Mutating a minibinder against an alphaproteobacterial RES domain protein

Target sequence: MMPPSRKPRDNDLIDALEASEKIIYDGRVWRVLRAGRDSLAGSRPQGRWDDGSFDVLYTAREADGALAEIYFHLMRGQPVFPSRMEFTLAEISLNLKRALKLADLAALDSLGVDTGNYGRAHFARRLTEYTRTQEIAETAHFLDFDGLIVPNARWDCDNVVIFTGRVGPEAISTIAEQSPVDWEAWKQRANFP

Starting binder, 63 residues: MPESYSDLDEEQKEEFFDFFKERFFDKYGDFSDVPQSSFSDEELEKIYKKFKKKFEKYYGRRR

Predicted complex (target, then binder):
Amino acid sequence: MMPPSRKPRDNDLIDALEASEKIIYDGRVWRVLRAGRDSLAGSRPQGRWDDGSFDVLYTAREADGALAEIYFHLMRGQPVFPSRMEFTLAEISLNLKRALKLADLAALDSLGVDTGNYGRAHFARRLTEYTRTQEIAETAHFLDFDGLIVPNARWDCDNVVIFTGRVGPEAISTIAEQSPVDWEAWKQRANFP
Amino acid sequence: MPESYSDLDEEQKEEFFDFFKERFFDKYGDFSDVPQSSFSDEELEKIYKKFKKKFEKYYGRRR
């Protein structure tokens, strides 16, 4: 008797991702994390691009992109940033051998992502927004991609979602860390009110 | 319910903060572990003032 099969995947999605551009990413990425934590440790936060079934790291191709993502993630629908929580900005050297690039909102739209509200969902609606993007990420992971290159929801840059189980230790290393992040200085530089 | 967060007893503070955390912070990952100490007393008062009415409806349904 074989064990119960896993939930079936969308065959049209599989075909679309197999036909999609595969790229090598060799460069820098940035990540904001809680101070004192390992900048390279993957997790399963059930964010926009992981369904909780595999380890990921969420990074951005620009430091400001990483900062914006975290700032607005913590501010979603509530008036107060947790001023006593400290963060580290990590600069990471990354080499992905088989990244899936979803270059822009048109590419995401063609895969069934609701791009009209990309990054703008109210707290109560985030699970609806994330259903399709999580499905895309799980399917990419199943197809042995080692990461995704996708638009940042808060900044004009790309994000790199790293499937840490697909990446060897030689392909990822921390270059530098700034701790604690100075959010007031960043907000002034980013021209926030 | 009291007008000020500081007038809540300890059980009420825990219940309010759990209500707030469950709705505004992640269930898993780096941001699932957000203690009250992440916020100043002034920040907690602001949060309470903003969400008091929603919490009262939530708290009333649980009684």
């Amino acid at each position: 008797m074989m064990p119960p099969s896993r939930k079936p995947r969308d065959n049209d999605l599989i075909d679309a991702l197999e036909a999609s551009e595969k790229i090598i990413y060799d460069g820098r990425v940035w990540r904001v994390l809680r101070a004192g934590r390992d900048s390279l440790a993957g997790s399963r936060p059930q964010g926009r691009w992981d369904d909780g079934s595999f380890d990921v790291l969420y990074t951005a191709r620009e430091a400001d992109g990483a900062l914006a993502e975290i700032y607005f993630h913590l501010m979603r629908g509530q008036p107060v940033f947790p001023s006593r929580m400290e963060f580290t900005l990590a600069e990471i050297s990354l080499n992905l051998k088989r990244a899936l690039k979803l270059a822009d909102l048109a590419a995401l739209d063609s895969l069934g992502v609701d791009t009209g509200n990309y990054g703008r969902a109210h707290f109560a609606r985030r699970l609806t927004e994330y259903t399709r993007t999580q499905e895309i990420a799980e399917t990419a992971h199943f197809l042995d991609f080692d990461g995704l290159i996708v638009p940042n929801a808060r900044w004009d840059c790309d994000n790199v979602v790293i499937f840490t189980g697909r990446v060897g230790p030689e392909a990822i290393s921390t270059i530098a860390e700034q701790s604690p992040v100075d959010w007031e200085a960043w907000k002034q530089r980013a021209n926030f009110p | 319910m009291p007008e000020s967060y500081s007038d809540l007893d300890e059980e009420q503070k825990e219940e309010f903060f759990d209500f707030f955390k469950e709705r505004f912070f992640d269930k898993y990952g780096d941001f699932s572990d957000v203690p009250q100490s992440s916020f100043s007393d002034e920040e907690l008062e602001k949060i309470y003032k903003k969400f008091k009415k929603k919490f009262e409806k939530y708290y009333g349904r649980r009684r």

The site on this RES domain-containing protein included a nonpolar patch (Ile70, Leu74, Met85, Phe87), several arginines (Arg34, Arg37, Arg76, Arg126) and a loop running from Gly77 to Arg84. The binder laid a long loop across the patch and the arginines, and set its two helices against the target loop. All structures and binding effects here were predicted by evaluating modeled interfaces, and none was measured. Each design was compared with the parent sequence, meaning the best binder up to that point. Mutations always refer to the binder.

1. The modeled complex suggested that Ser40→Leu greatly loosened binding. The loop serine had only grazed target Ser83 and Arg84, and the leucine design could not be placed reliably. So faint a contact does not explain the loss, though the loop may have needed a small polar residue to keep its shape.

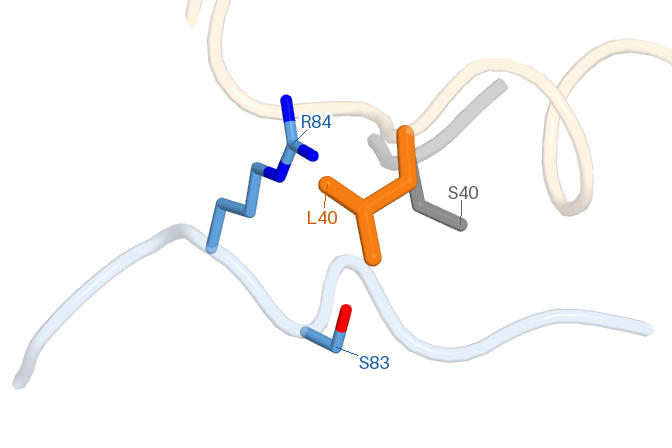
Ser40→Leu near target Ser83 and Arg84, with the old side chain gray, the new one orange and target residues blue. The close-ups each come from a single predicted structure, whose polar contacts are dashed; the description keeps to bonds found in a majority of the models.

2. Glu43→Gln, in the second helix, was likely detrimental to binding. Like glutamate, glutamine rested on target Val80 and hydrogen-bonded to Ser83, and it added a bond to the Phe81 backbone. Binder Phe24, however, lost target Gln78. The negative charge may have mattered on this arginine-rich surface.

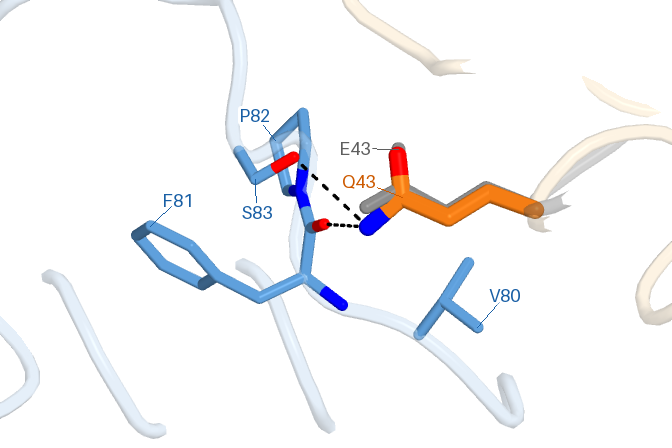
Glu43→Gln beside target Val80 through Ser83.

3. From what the model said, Phe24→Tyr, Phe39→Tyr and Ser40→Leu together sharply diminished binding. Phe24 had lain against target Gly77 and Gln78, and Phe39 against Val80 and Pro82, but no dependable complex emerged after mutation. Leu40 had done comparable harm alone, so the tyrosines could not be judged.

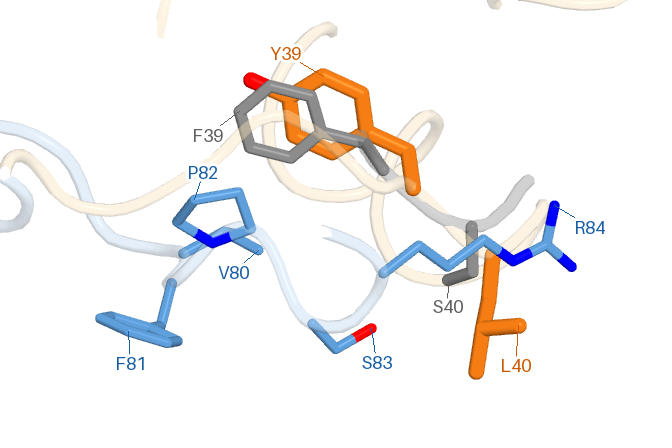
Phe39→Tyr and Ser40→Leu near target Val80 through Arg84.

4. Carrying Asp30→Glu, the binder formed a predicted interaction that roughly matched that of the parent sequence. The longer loop side chain traded a salt bridge with target Arg37 for one with Arg31, while its backbone still bonded to Arg34 and Arg37. Binder Asp26 lost its pairing with target Arg76. Gains and losses apparently canceled, and Asp30 stayed.

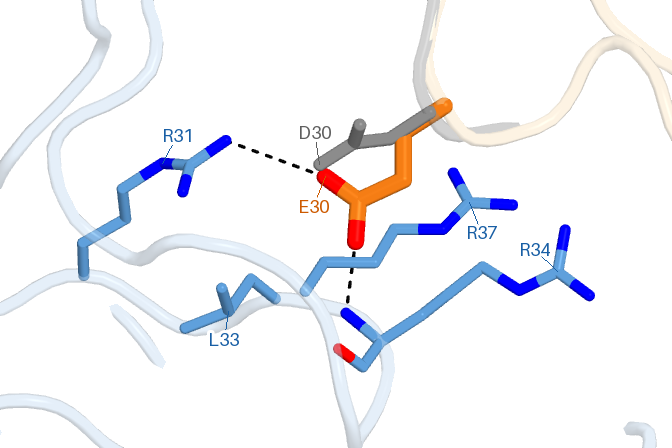
Asp30→Glu among target Arg31, Leu33, Arg34 and Arg37.

5. Under Asp33→His, the interface was expected to become weaker. This loop aspartate had paired with target Arg37 and bonded through its backbone to Arg34, whereas the histidine design had no well-defined placement. A bulkier, mostly neutral ring plausibly suited these arginines less well.

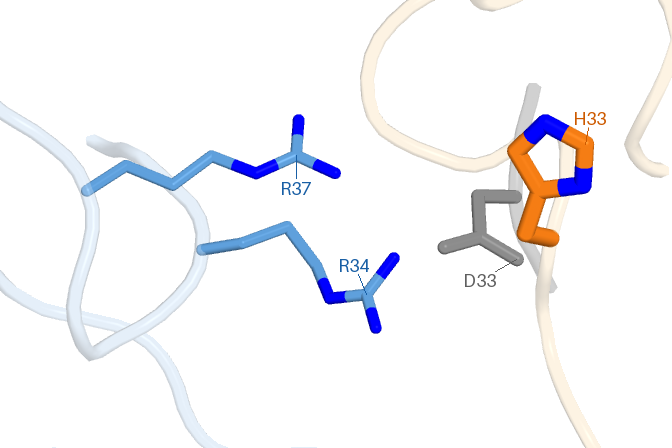
Asp33→His near target Arg34 and Arg37.

6. The takeaway for Asp30→Gln, Ser38→Tyr and Ser40→Gln was that predicted binding deteriorated severely. The mutations removed the charge facing target Arg37, enlarged a serine that lay on Met85 and paired backbones with Arg84, and again lengthened residue 40. The model found no convincing arrangement, and the blame could not be divided.

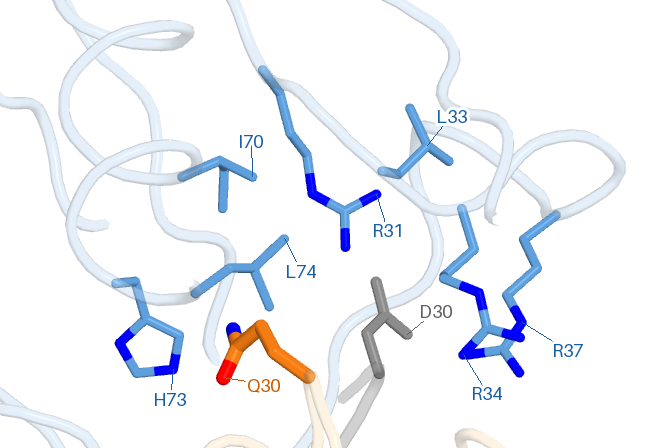
Asp30→Gln near target Arg31, Leu33, Arg34 and Arg37.

7. Modeling suggested that Glu22→Lys, Arg23→Lys and Ser37→Ala loosened binding. Before and after, residue 22 in the first helix had no lasting target contact, residue 23 only brushed target Phe123, and loop residue 37 only brushed Arg84. These contacts left the decline unexplained, although added positive charge may have been unwelcome.

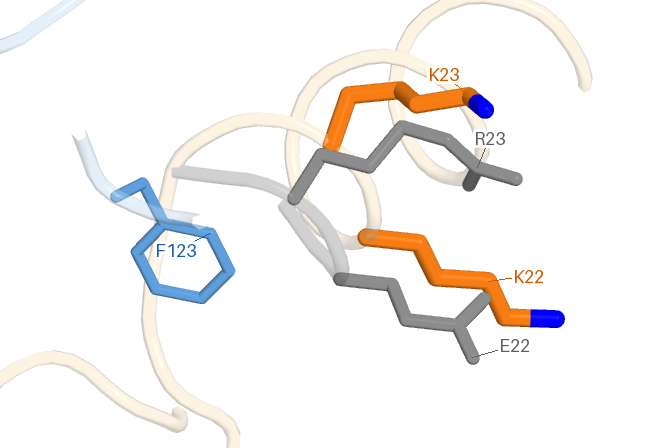
Arg23→Lys and Glu22→Lys near target Phe123.

8. Gly29→Leu was likely harmful to binding. Glycine had made only glancing contact with target Pro45, and the leucine design's position was uncertain. Glycine permits backbone angles that other residues resist, so the loop may have relied on it to turn.

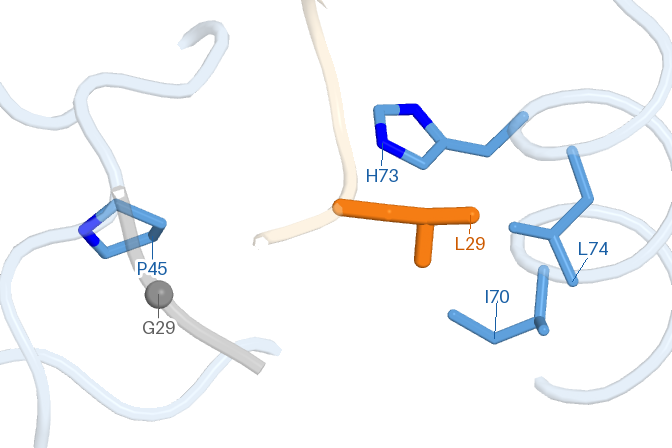
Gly29→Leu near target Pro45, Ile70, His73 and Leu74.

9. According to the model, Phe39→Tyr, Ile47→Leu and Lys50→Tyr likely enhanced binding. Tyr39 kept target Val80 and Pro82 and also reached Phe81. In the second helix, Leu47 stayed on target Val80, while Tyr50 covered Gln78 as well as the Pro79 that lysine had touched. Broader aromatic coverage of the target loop may have outweighed small losses at binder Phe24, Lys46 and Phe51. All three mutations entered the parent sequence.

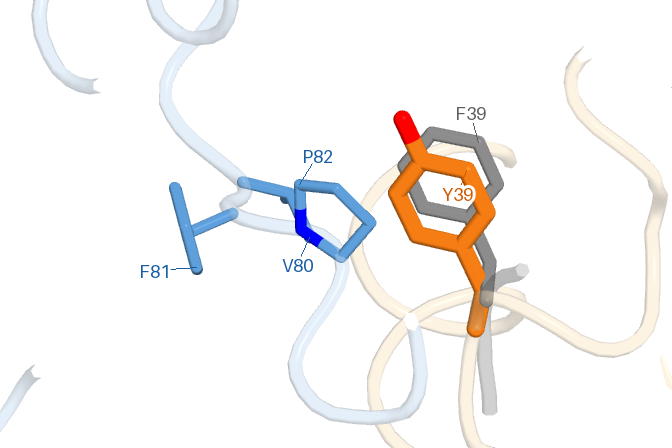
Phe39→Tyr against target Val80, Phe81 and Pro82.

10. With Phe31→Gln, the binder's modeled interaction was weaker than that of the parent sequence. From the binder loop, the ring had contacted target Arg34, Ile70, His73, Leu74, Met85 and Phe87. Glutamine retained only Ile70, and binder Asp30 lost its backbone bond to target Arg34. A polar amide was presumably a poor filler for this largely nonpolar patch.

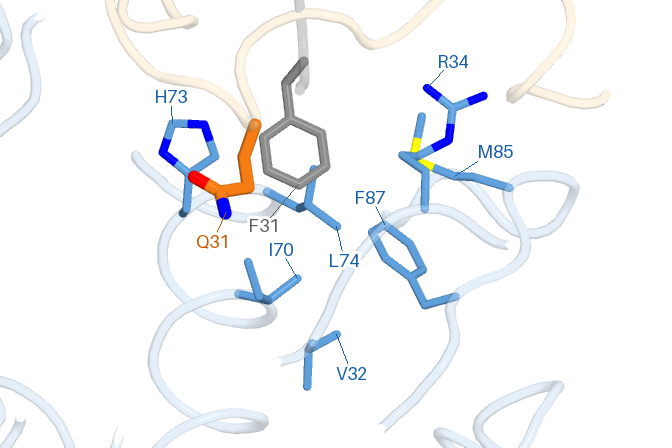
Phe31→Gln among target Arg34, Ile70, His73, Leu74, Met85 and Phe87.

11. Under Ser6→Glu, the interface was predicted to become stronger. Neither residue, in a loop near the N-terminus, touched the target consistently. Elsewhere, binder Asp26 gained a backbone hydrogen bond to target His73 and packing against His73 and Phe123, while binder Asp33 lost its salt bridges and Phe24 left target Gly77. Any benefit was apparently indirect, perhaps electrostatic. Glu6 joined the parent sequence.

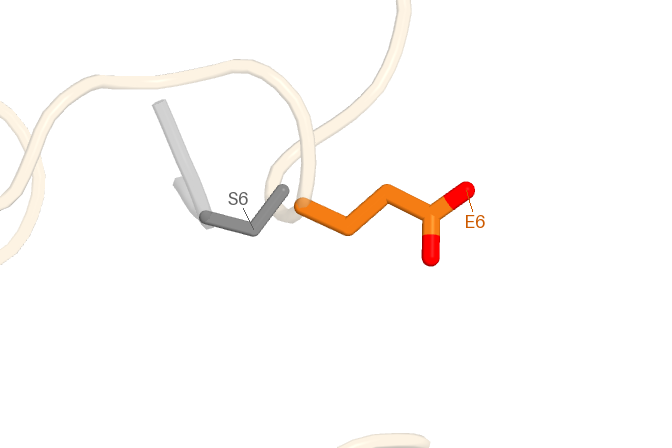
Ser6→Glu, with no target residue close enough to draw.

12. For Ser38→Asp, Glu43→Leu and Leu47→Lys, the upshot was a steep fall in predicted binding, with no trustworthy complex. Ser38 had lain along target Arg84 and Met85, Glu43 had hydrogen-bonded to Ser83, and Leu47 had covered Val80. Leucine's side chain cannot form hydrogen bonds and lysine brings charge to a nonpolar contact, but no mutation was tested separately.

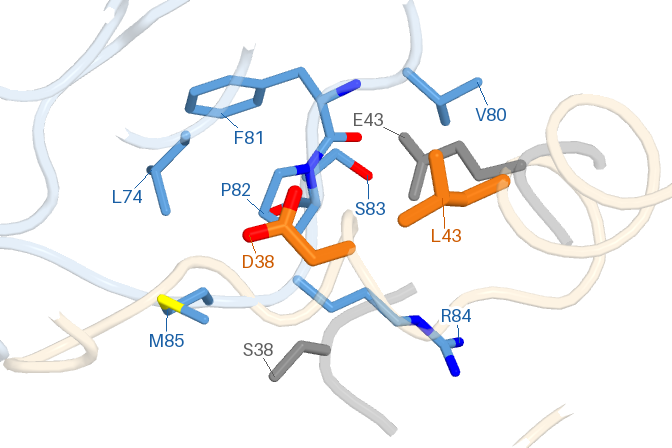
Ser38→Asp and Glu43→Leu near target Val80 through Met85.

13. The modeled complex indicated that Tyr39→Phe loosened binding greatly. Without the hydroxyl, the ring still lay on target Val80 and Pro82 but no longer reached Phe81, and binder Asp26 lost its contacts with target His73 and Phe123. This reversal isolated one mutation from design 9 and supported a large role for Tyr39, perhaps in seating the whole loop.

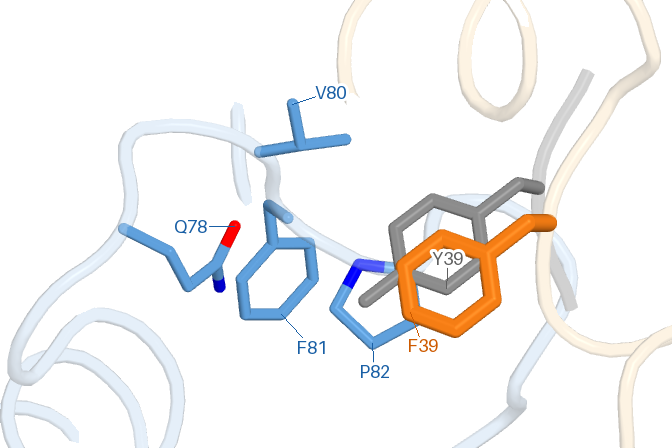
Tyr39→Phe beside target Gln78, Val80, Phe81 and Pro82.

14. Tyr28→Arg was likely unfavorable for binding. The loop tyrosine had rested on target Arg126. Arginine instead met Pro45 and hydrogen-bonded to Gln46 and the Arg44 backbone. Meanwhile, binder Phe25 came off target Leu74, and Asp26 lost packing and its backbone bond with His73. The new bonds apparently did not repay that disturbance.

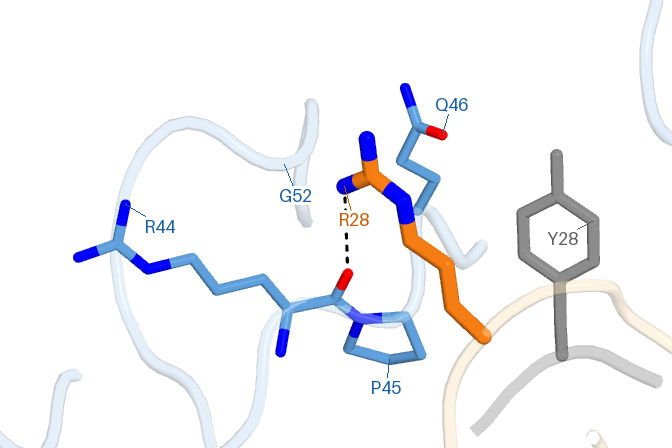
Tyr28→Arg near target Arg44, Pro45 and Gln46.

15. Going by the model, Tyr28→Phe likely diminished binding. This ring also left target Arg126, settling on Pro45 and Gly47, and binder Asp26 again lost its backbone bond to target His73. An aromatic ring alone thus seemed insufficient, and the hydroxyl may have helped orient it.

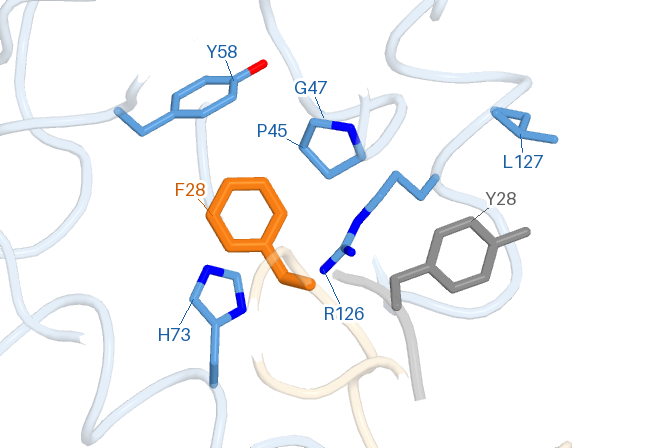
Tyr28→Phe among target Pro45, Gly47, His73 and Arg126.

16. Carrying Tyr39→Val, the binder was predicted to interact far more weakly than the parent sequence, and it could not be positioned with confidence. Short, branched valine probably could not span target Val80, Phe81 and Pro82. Together with the phenylalanine result, this pointed to a need for tyrosine's full reach.

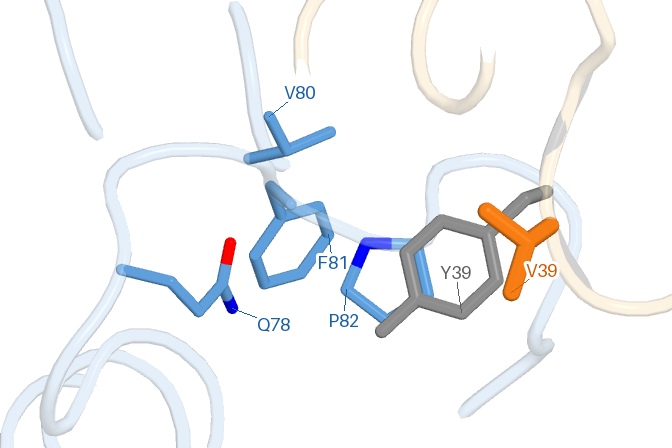
Tyr39→Val near target Gln78, Val80, Phe81 and Pro82.

17. Under Asp26→Asn, Asp30→Gln and Val34→Met, the computed interface became weaker. Asn26 gave up salt bridges with target Arg76 and Arg126 and bonded to the backbone of Pro45 and Gln46. Gln30 stayed on target Arg34 but lost the Arg37 salt bridge, while Met34 added Pro82 to its Met85 contact. Neutralizing the loop's acids was a plausible cause, though not an isolated one.

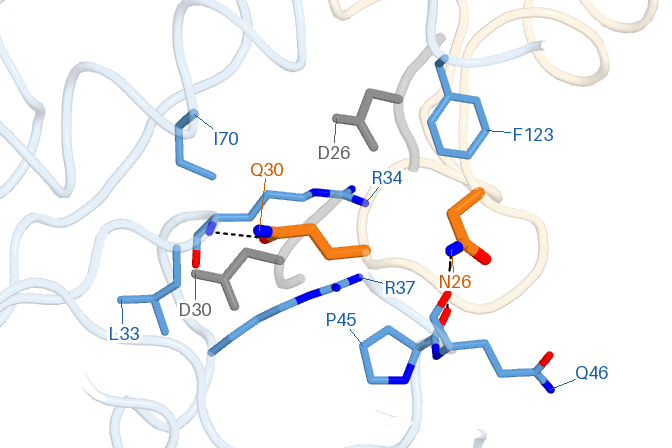
Asp26→Asn and Asp30→Gln near target Arg34, Arg37, Pro45 and Gln46.

18. The takeaway for Asp26→Asn, Leu47→Val and Phe51→Ile was that expected binding deteriorated sharply. Asn26 offered only a hydrogen bond to target Arg126 in place of the salt bridges. Val47 still touched target Val80, but Ile51, in the second helix, lost Gln78, and binder Tyr39 slipped off target Phe81. Lost charge and reduced packing may both have contributed.

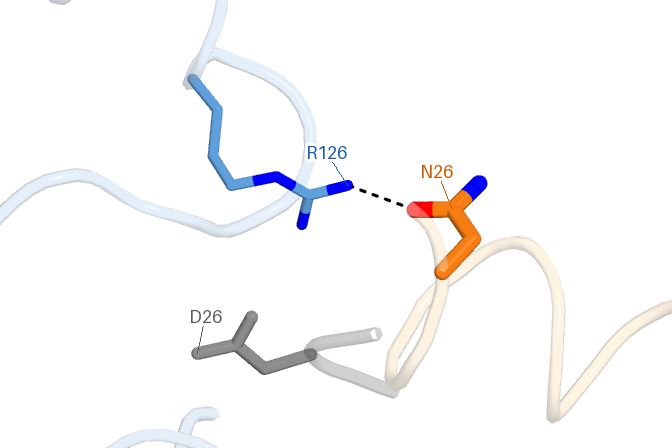
Asp26→Asn beside target Arg126.

The best binder overall was design 11, which carried Ser6→Glu, Phe39→Tyr, Ile47→Leu and Lys50→Tyr. It had a confidently modeled interface and was predicted to bind far better than the starting binder.

Final sequence: MPESYEDLDEEQKEEFFDFFKERFFDKYGDFSDVPQSSYSDEELEKLYKYFKKKFEKYYGRRR

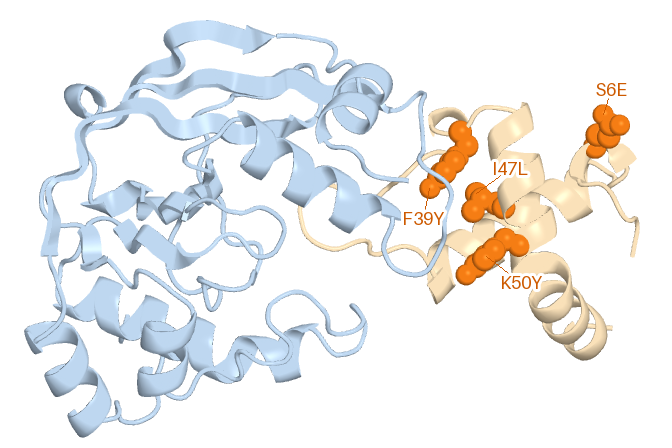
The whole final complex, with the target pale blue, the binder pale orange and side chains that differ from the start as orange spheres.

The predictions favored a binder with Phe31 on the target's nonpolar patch, Tyr39 along target Val80 to Pro82, and Tyr28 against target Arg126. Phenylalanine did not substitute for either tyrosine. They also favored acids: Glu43 beside target Ser83, aspartate or glutamate at position 30 near the arginines, and Glu6 away from the interface. Asp26 between target Arg76 and Arg126, and Leu47, Tyr50 and Phe51 over target Gln78 to Val80, belonged to the preferred interface too, but were only changed in combinations.

The predictions argued against bulky residues at binder Gly29 and Ser40, histidine at Asp33, smaller side chains at the aromatic contacts, and mutations that made the binder less negative.